User: The target is a thioredoxin from Acidobacteriota: MNRTRTAALALPLLALVSAGLTAGPAPQRAPVPAATPQELASLLGSGTWVIMEFGGEHCIPCKHMQPVLQDLRDAVGAKAVIRNFWIQDHPDVAQRHKIMLMPTQVVFNPKGEEVFRHMGYFPPAEFHAALQKLGIL

The starting design is an 86-residue minibinder: QKIYKYEFTLYDEVTGKRYRARVARTEHTNESLVGIYDEDGEEVDLVPADFDEDDTDEFLEQLRDDSPDFADLILEDIELVEEIEQ

Co-folded model of the target and the binder:
Amino acid sequence: MNRTRTAALALPLLALVSAGLTAGPAPQRAPVPAATPQELASLLGSGTWVIMEFGGEHCIPCKHMQPVLQDLRDAVGAKAVIRNFWIQDHPDVAQRHKIMLMPTQVVFNPKGEEVFRHMGYFPPAEFHAALQKLGIL
Amino acid sequence: QKIYKYEFTLYDEVTGKRYRARVARTEHTNESLVGIYDEDGEEVDLVPADFDEDDTDEFLEQLRDDSPDFADLILEDIELVEEIEQ
Repeated sequence: MNRTRTAALALPLLALVSAGLTAGPAPQRAPVPAATPQELASLLGSGTWVIMEFGGEHCIPCKHMQPVLQDLRDAVGAKAVIRNFWIQDHPDVAQRHKIMLMPTQVVFNPKGEEVFRHMGYFPPAEFHAALQKLGIL
Repeated sequence: QKIYKYEFTLYDEVTGKRYRARVARTEHTNESLVGIYDEDGEEVDLVPADFDEDDTDEFLEQLRDDSPDFADLILEDIELVEEIEQ
């Protein structure tokens, strides 16, 4: 004698599925995205400044440019879009833009016109000065 | 820094065709993108290569290794066509 019905209302434990997004240490800053040919085509003449680095993922001076591009992305804010373009994925686009060495930086105005180009590693102070001269910074 | 632009005249003994290779370099080592143009001026290839004007044999080896179509290229001429201070 003694049926004690303990109705444990199991509240469904909302398992906080900590989504399996415990990444290891994050990079200090997000990588600058690479543009597809379609994104490049849609950006040109869209009413925004476009700063494009034509390079390669394994190109050593191109790797040295990545912190420079990340700093410039923060500095330009919404005034310009900054992208990598991987030449080996799309050699026909590099040909159209007459890219002759990696890295090459090309700046397009809001009308999609090329107004500036630099070939090789671009020192941060000189790159910043070029963008000031263009009125982006 | 200075940019040096060269144009090569390349002869294919097998086909009898000539190509122009256009390459740029800086004062330092970079990854050059060699544009190769046919006799009509159409770009027919874009080859990553290291160019050193003091070692053109190594440069030609890189072009030849890129494509079987370039295996029999003979260097006929090299011209420095432009020097830019950037």

How does it sit on the target?

Expert: All structures and outcomes here are computed, and no experiment backs them. Binder L33, on strand 3, rests against target I87 and the I99 to M102 loop. Binder L33 and E31 make backbone hydrogen bonds with target M100 and M102, respectively. On one side, binder E43 and L46 meet the target helix carrying P91 and Q95. On the other, binder Q1, I3 and Q86 reach the target strand around M119.

User: What happens with E43F and L46M?

Expert: Binder E43, in a loop, touches target Q95, and L46, on strand 4, touches target P91. The mutant ranks far higher and becomes the parent. F43 spreads over target P91, D92 and Q95, while M46 reaches I87, A94 and Q95. Broader nonpolar cover of the helix probably outweighs the loss of binder L33's backbone bond, though neither substitution can take sole credit.

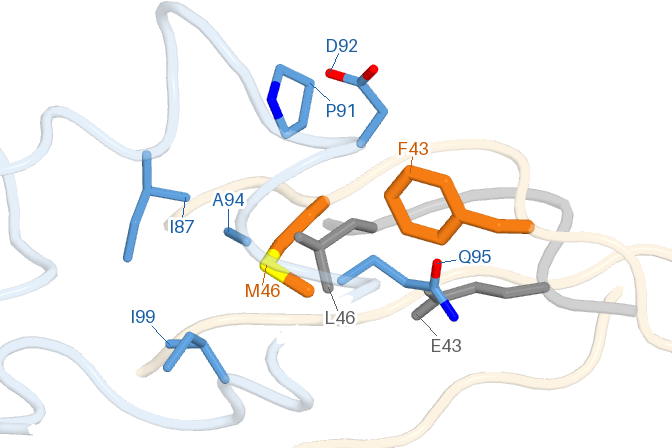
Binder L46M and E43F near target I87, P91, D92, A94 and Q95, with old side chains gray, new ones orange and target residues blue. Throughout, dashed lines are the polar contacts of just the one model drawn; the discussion ignores those that don't recur across predictions.

User: And F43Y with D45E?

Expert: F43 covers that helix, and D45, on strand 4, grazes target P91. This is a predicted loss. Y43 keeps only target Q95, and E45 makes no lasting contact. The added hydroxyl may suit this surface poorly, although D45E could also contribute.

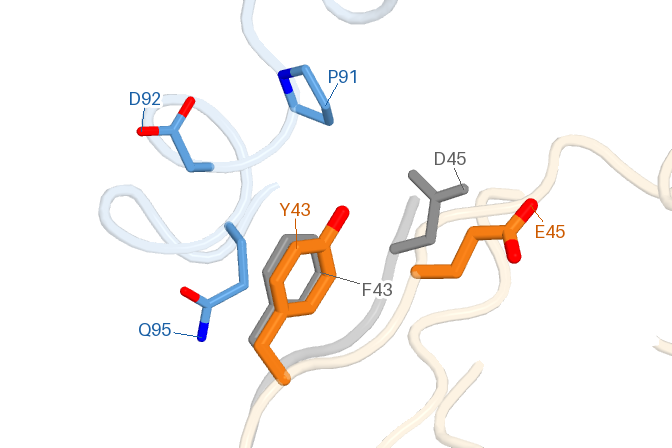
Binder F43Y and D45E beside target P91, D92 and Q95.

User: What about R22N, F43M and D45A?

Expert: Besides the same helix-facing pair, this changes R22 on strand 2, which brushes target M100. Predicted binding is much weaker. M43 holds only target Q95, and N22 and A45 lose touch. A flexible chain, like tyrosine, seems unable to reproduce phenylalanine's fit.

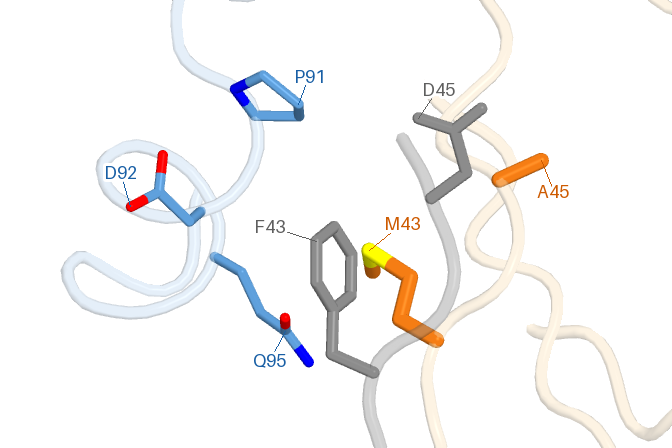
Binder F43M and D45A beside target P91, D92 and Q95.

User: How do V23I, Y37K and Q86V fare?

Expert: V23 skims target M100, and Y37, on strand 3, leans on Q95. The C-terminal Q86 lies against target H118 and M119, hydrogen bonding to the histidine and the methionine's backbone. The mutant ranks far lower. I23 and K37 have no stable contacts, and V86 only grazes M119. Valine's side chain cannot make those bonds, a likely cost alongside losing the ring at 37.

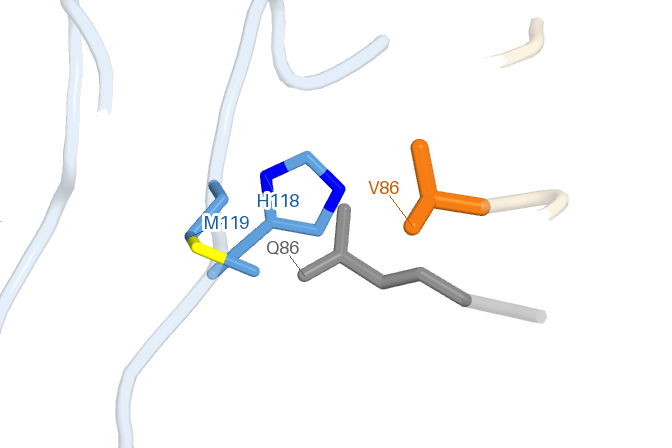
Binder Q86V beside target H118 and M119.

User: What do K5E and Y37F do?

Expert: K5, on strand 1, lies against target M100, and Y37 against Q95. The result is expected to be a weaker binder. F37 retains its contact, but E5 scarcely reaches M100. Lysine's longer hydrocarbon stem may suit methionine better, though the missing hydroxyl at 37 could matter too.

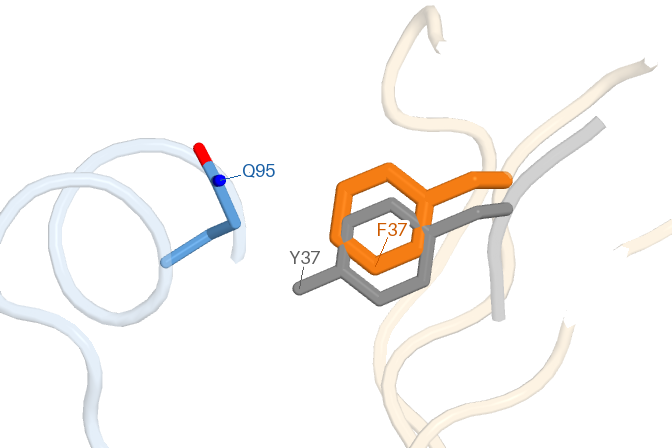
Binder Y37F beside target Q95.

User: How about I3V and E31I?

Expert: I3, on strand 1, contacts target L101 and M119. In this parent, loop residue E31 only brushes target I60, P61 and L101. The ranking is essentially unchanged, so the parent stays. I31 meets target C59 and M102 and bonds to the M102 backbone, while V3 loses L101. These effects may cancel, or both may be small.

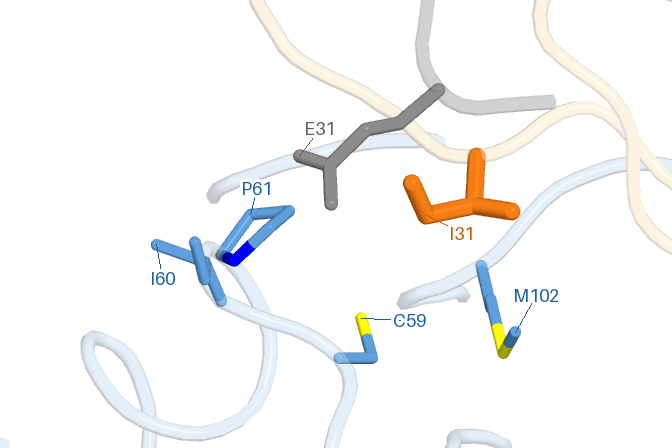
Binder E31I near target C59, I60, P61 and M102.

User: Suppose E31I comes with K5E and L33V?

Expert: K5 touches target M100, E31 is loosely placed, and L33 sits against I87 and I99 to M102. This mutant ranks lower. V33 keeps all of leucine's partners, I31 engages C59 and M102, and E5 still touches M100. The contacts explain little, but K5E recurs in a loss, which makes its charge reversal a suspect.

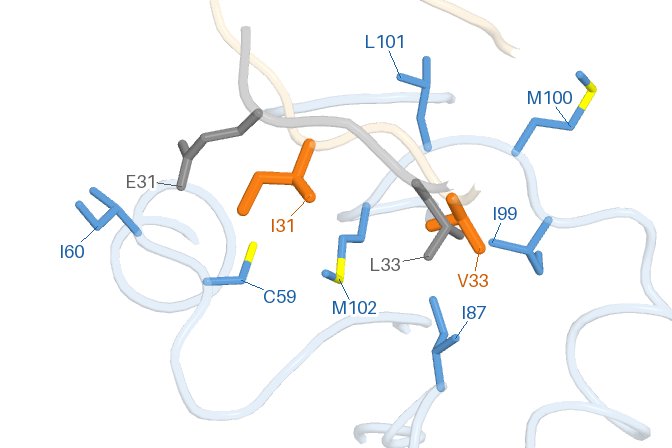
Binder L33V and E31I near target C59, I87 and I99 to M102.

User: What comes of A24R, L33M and I84V?

Expert: A24, on strand 2, touches target M100, L33 occupies the central patch, and I84, on strand 6, grazes M119. The predicted loss is large. R24 adds target M119, but M33 gives up I99 and L101, and V84 loses contact. The centre may prefer a branched side chain, and arginine may be too bulky and charged beside the methionines.

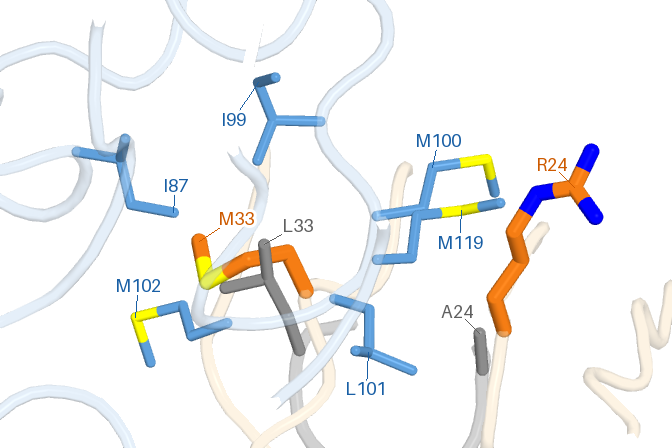
Binder L33M and A24R near target I87, I99 to M102 and M119.

User: And E31R, L33N and Q86N?

Expert: E31 skims the target near P61, L33 fills the centre, and Q86 bonds with H118 and M119. Predicted binding is far weaker. N86 preserves those bonds, and R31 makes only a backbone bond to target M102. N33 bonds to the target backbone but stops nestling against I99, L101 and M102. Placing a polar group in this hydrophobic patch is the likeliest cost.

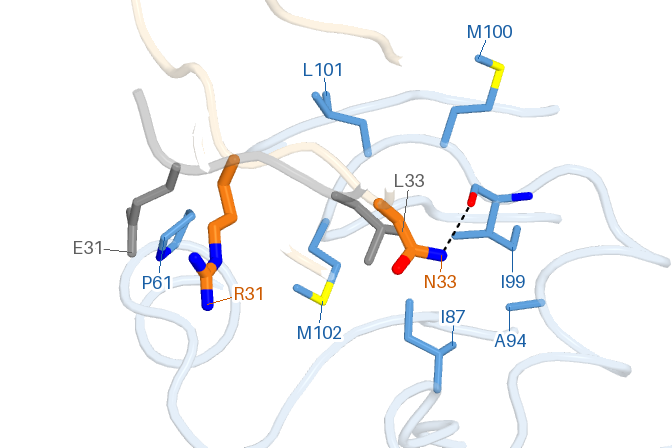
Binder L33N and E31R near target P61, I87 and I99 to M102.

User: What about E31I with Q86L?

Expert: E31 has only glancing contacts, whereas Q86 is hydrogen bonded to the target strand. The mutant ranks lower. I31 engages target M102, but L86 loses H118 and hardly reaches M119. As with valine, a nonpolar residue at 86 forfeits the bonds, which probably explains the drop.

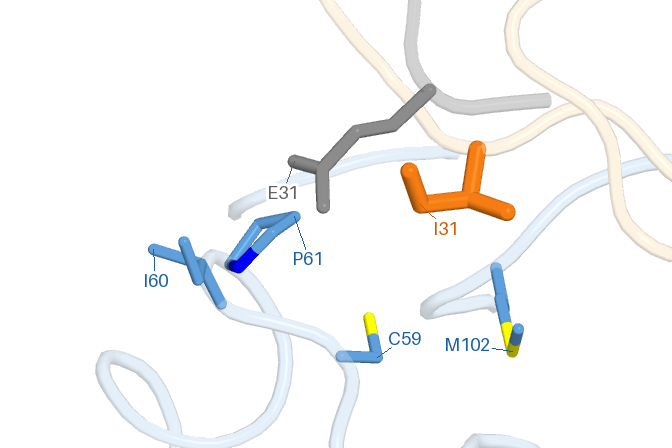
Binder E31I near target C59, I60, P61 and M102.

User: And E31I with N30A?

Expert: N30 has no steady partner, and its loop neighbour E31 just brushes target I60, P61 and L101. This is a predicted gain, and the mutant becomes the parent. A30 touches target L101, and I31 meets C59 and M102. Backbone bonds form from binder T29 to target Y121, I31 to M102, and L33 to M100. Since E31I brings no gain in its other combinations, alanine may help the loop settle, alone or together with isoleucine.

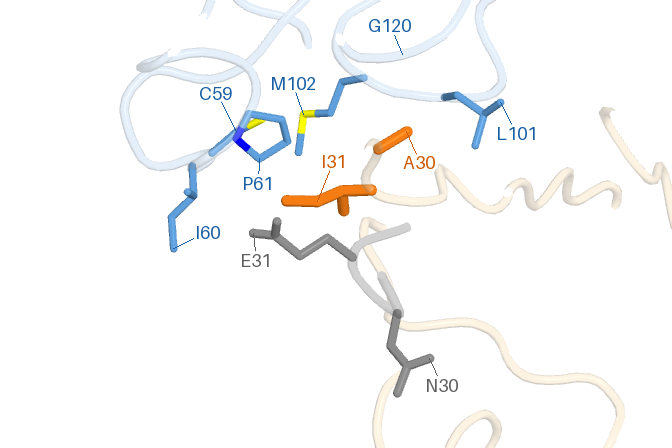
Binder E31I and N30A near target C59, P61, L101 and M102.

User: How do K5L, R22T and A24E fare?

Expert: K5 rests on target M100, R22 grazes it, and A24 now touches both M100 and L101. The mutant is expected to be a much weaker binder. All three positions keep their partners, so the contacts offer no explanation. Glutamate at 24 may put charge against a nonpolar surface, as arginine would.

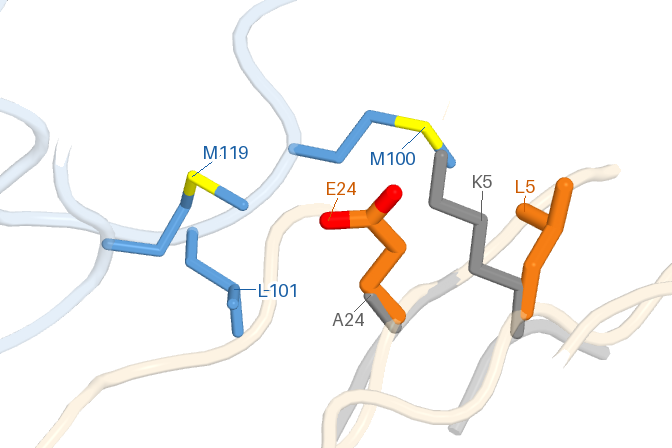
Binder A24E and K5L beside target M100, L101 and M119.

User: What happens with V23T, L33V and G35L?

Expert: V23 skims target M100, L33 contacts I87 and M100 to M102, and G35, on strand 3, has no lasting contact. The mutant ranks higher and takes over as parent. L35 reaches target Q95, K98 and M100, V33 adds I99, and T23 still only skims M100. Binder M46 shifts toward target I87, Q88 and P91. Leucine plausibly fills space that glycine leaves empty, though its effect is not isolated.

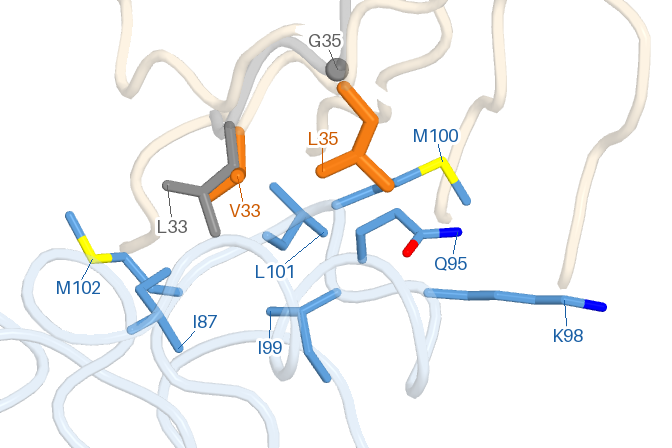
Binder L33V and G35L near target I87, Q95 and K98 to M102.

User: What about I3V, T9D and T29P?

Expert: I3 touches target L101 and M119, T9 on strand 1 has no steady partner, and loop residue T29 makes a backbone bond with Y121. The predicted loss is large. The mutant has no reliable placement on the target, so its contacts cannot be interpreted. Proline could restrict the loop, or aspartate could unsettle the strand.

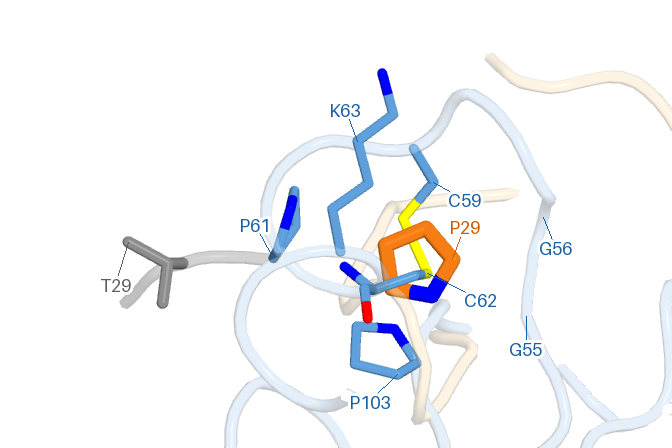
Binder T29P, overlaid on the parent's pose, near target C59, P61 and C62.

User: And I3V and T29P with R22K?

Expert: I3 and T29 start from those same contacts, and R22 brushes target M100. Predicted binding is about level, and the parent is kept. V3 and K22 retain their partners, while P29 keeps the Y121 bond and lies against target P61 and Y121. Proline can therefore fit here, at least in this combination.

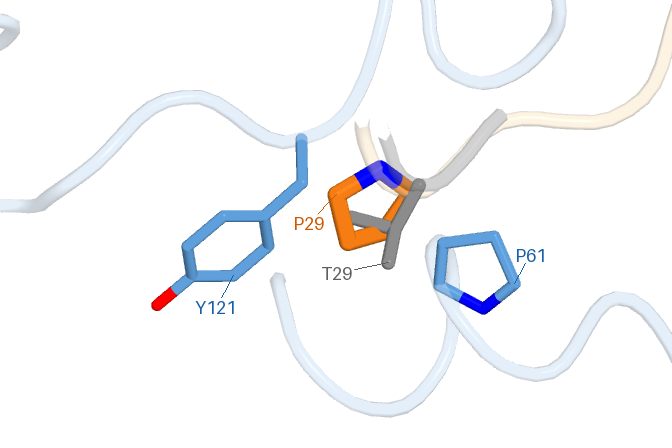
Binder T29P beside target P61 and Y121.

User: What if T29P is paired with Q1G?

Expert: Q1 hydrogen bonds to target H118, and T29 to the Y121 backbone. This mutant ranks far lower. Its position on the target is uncertain. Glycine removes the glutamine side chain, which may matter, but proline could share the blame.

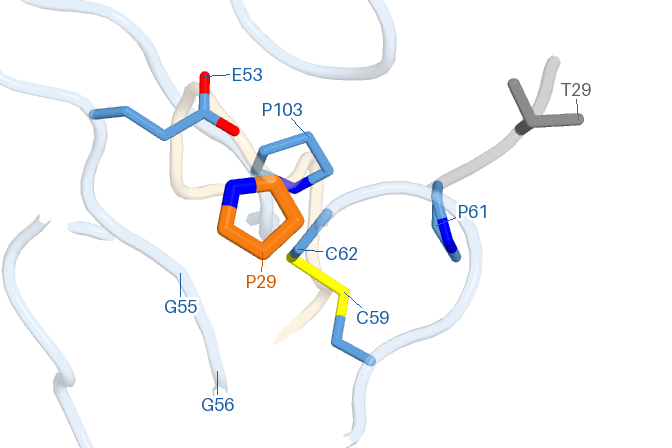
Binder T29P, superimposed on the parent's pose, near target G56, C59, P61 and C62.

User: And T29P with Y11F?

Expert: Y11, on strand 1, makes no stable target contact, while T29 has its Y121 bond. Predicted binding is much weaker. Again no dependable arrangement emerges. With Y11 outside the interface, the recurrence suggests that P29 makes the fit fragile, although an effect on the binder's fold remains possible.

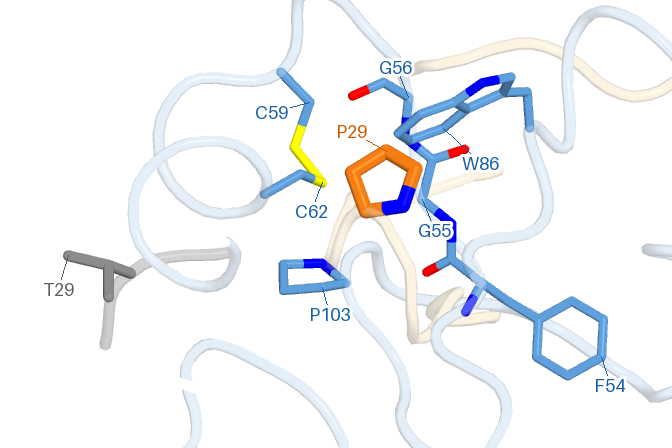
Binder T29P, placed on the parent's pose, near target F54, C59, C62 and W86.

User: What do I3V and A49L do?

Expert: I3 contacts target L101 and M119, and A49, on strand 4, has no steady partner. The ranking holds about even, leaving the parent in place. V3 keeps both contacts and L49 gains none. Valine seems sufficient at 3, and the added bulk at 49 apparently goes unused.

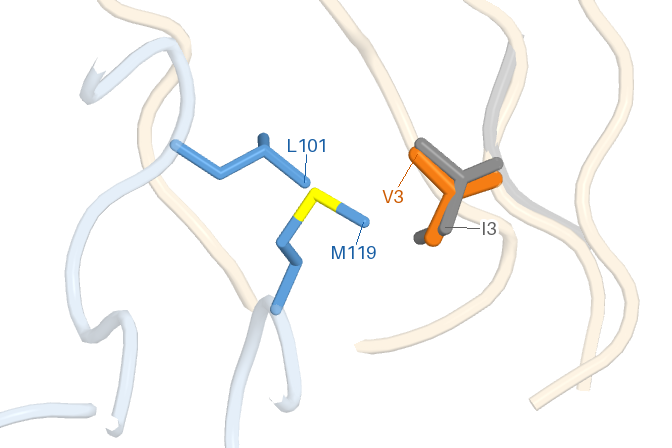
Binder I3V beside target L101 and M119.

User: Which design is best overall?

Expert: The current parent, which ranks far above the start, carries V23T, N30A, E31I, L33V, G35L, E43F and L46M. Its sequence is: QKIYKYEFTLYDEVTGKRYRARTARTEHTAISVVLIYDEDGEFVDMVPADFDEDDTDEFLEQLRDDSPDFADLILEDIELVEEIEQ

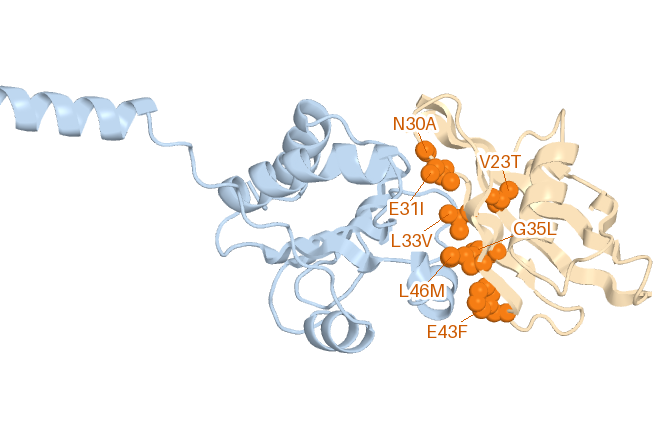
The final complex, with the target pale blue, the binder pale orange and side chains that differ from the start as orange spheres.

User: What does this target want from a binder?

Expert: The predictions favor nonpolar cover of target I87 and the I99 to M102 loop, supported by backbone bonds from binder 29, 31 and 33 to target Y121, M102 and M100. That means isoleucine at 31, valine or leucine at 33, leucine at 35, and alanine at 24 and 30. Against the target helix from I87 to Q95, they favor phenylalanine at 43, methionine at 46 and tyrosine at 37. Around target M100, H118 and M119, they favor lysine at 5, isoleucine or valine at 3, and hydrogen-bonding glutamines at 1 and 86.

They disfavor asparagine or methionine at 33, large charged residues at 24, glutamate at 5, tyrosine or methionine at 43, nonpolar residues at 86, and usually proline at 29. Because the substitutions come in groups, each of these preferences remains an inference.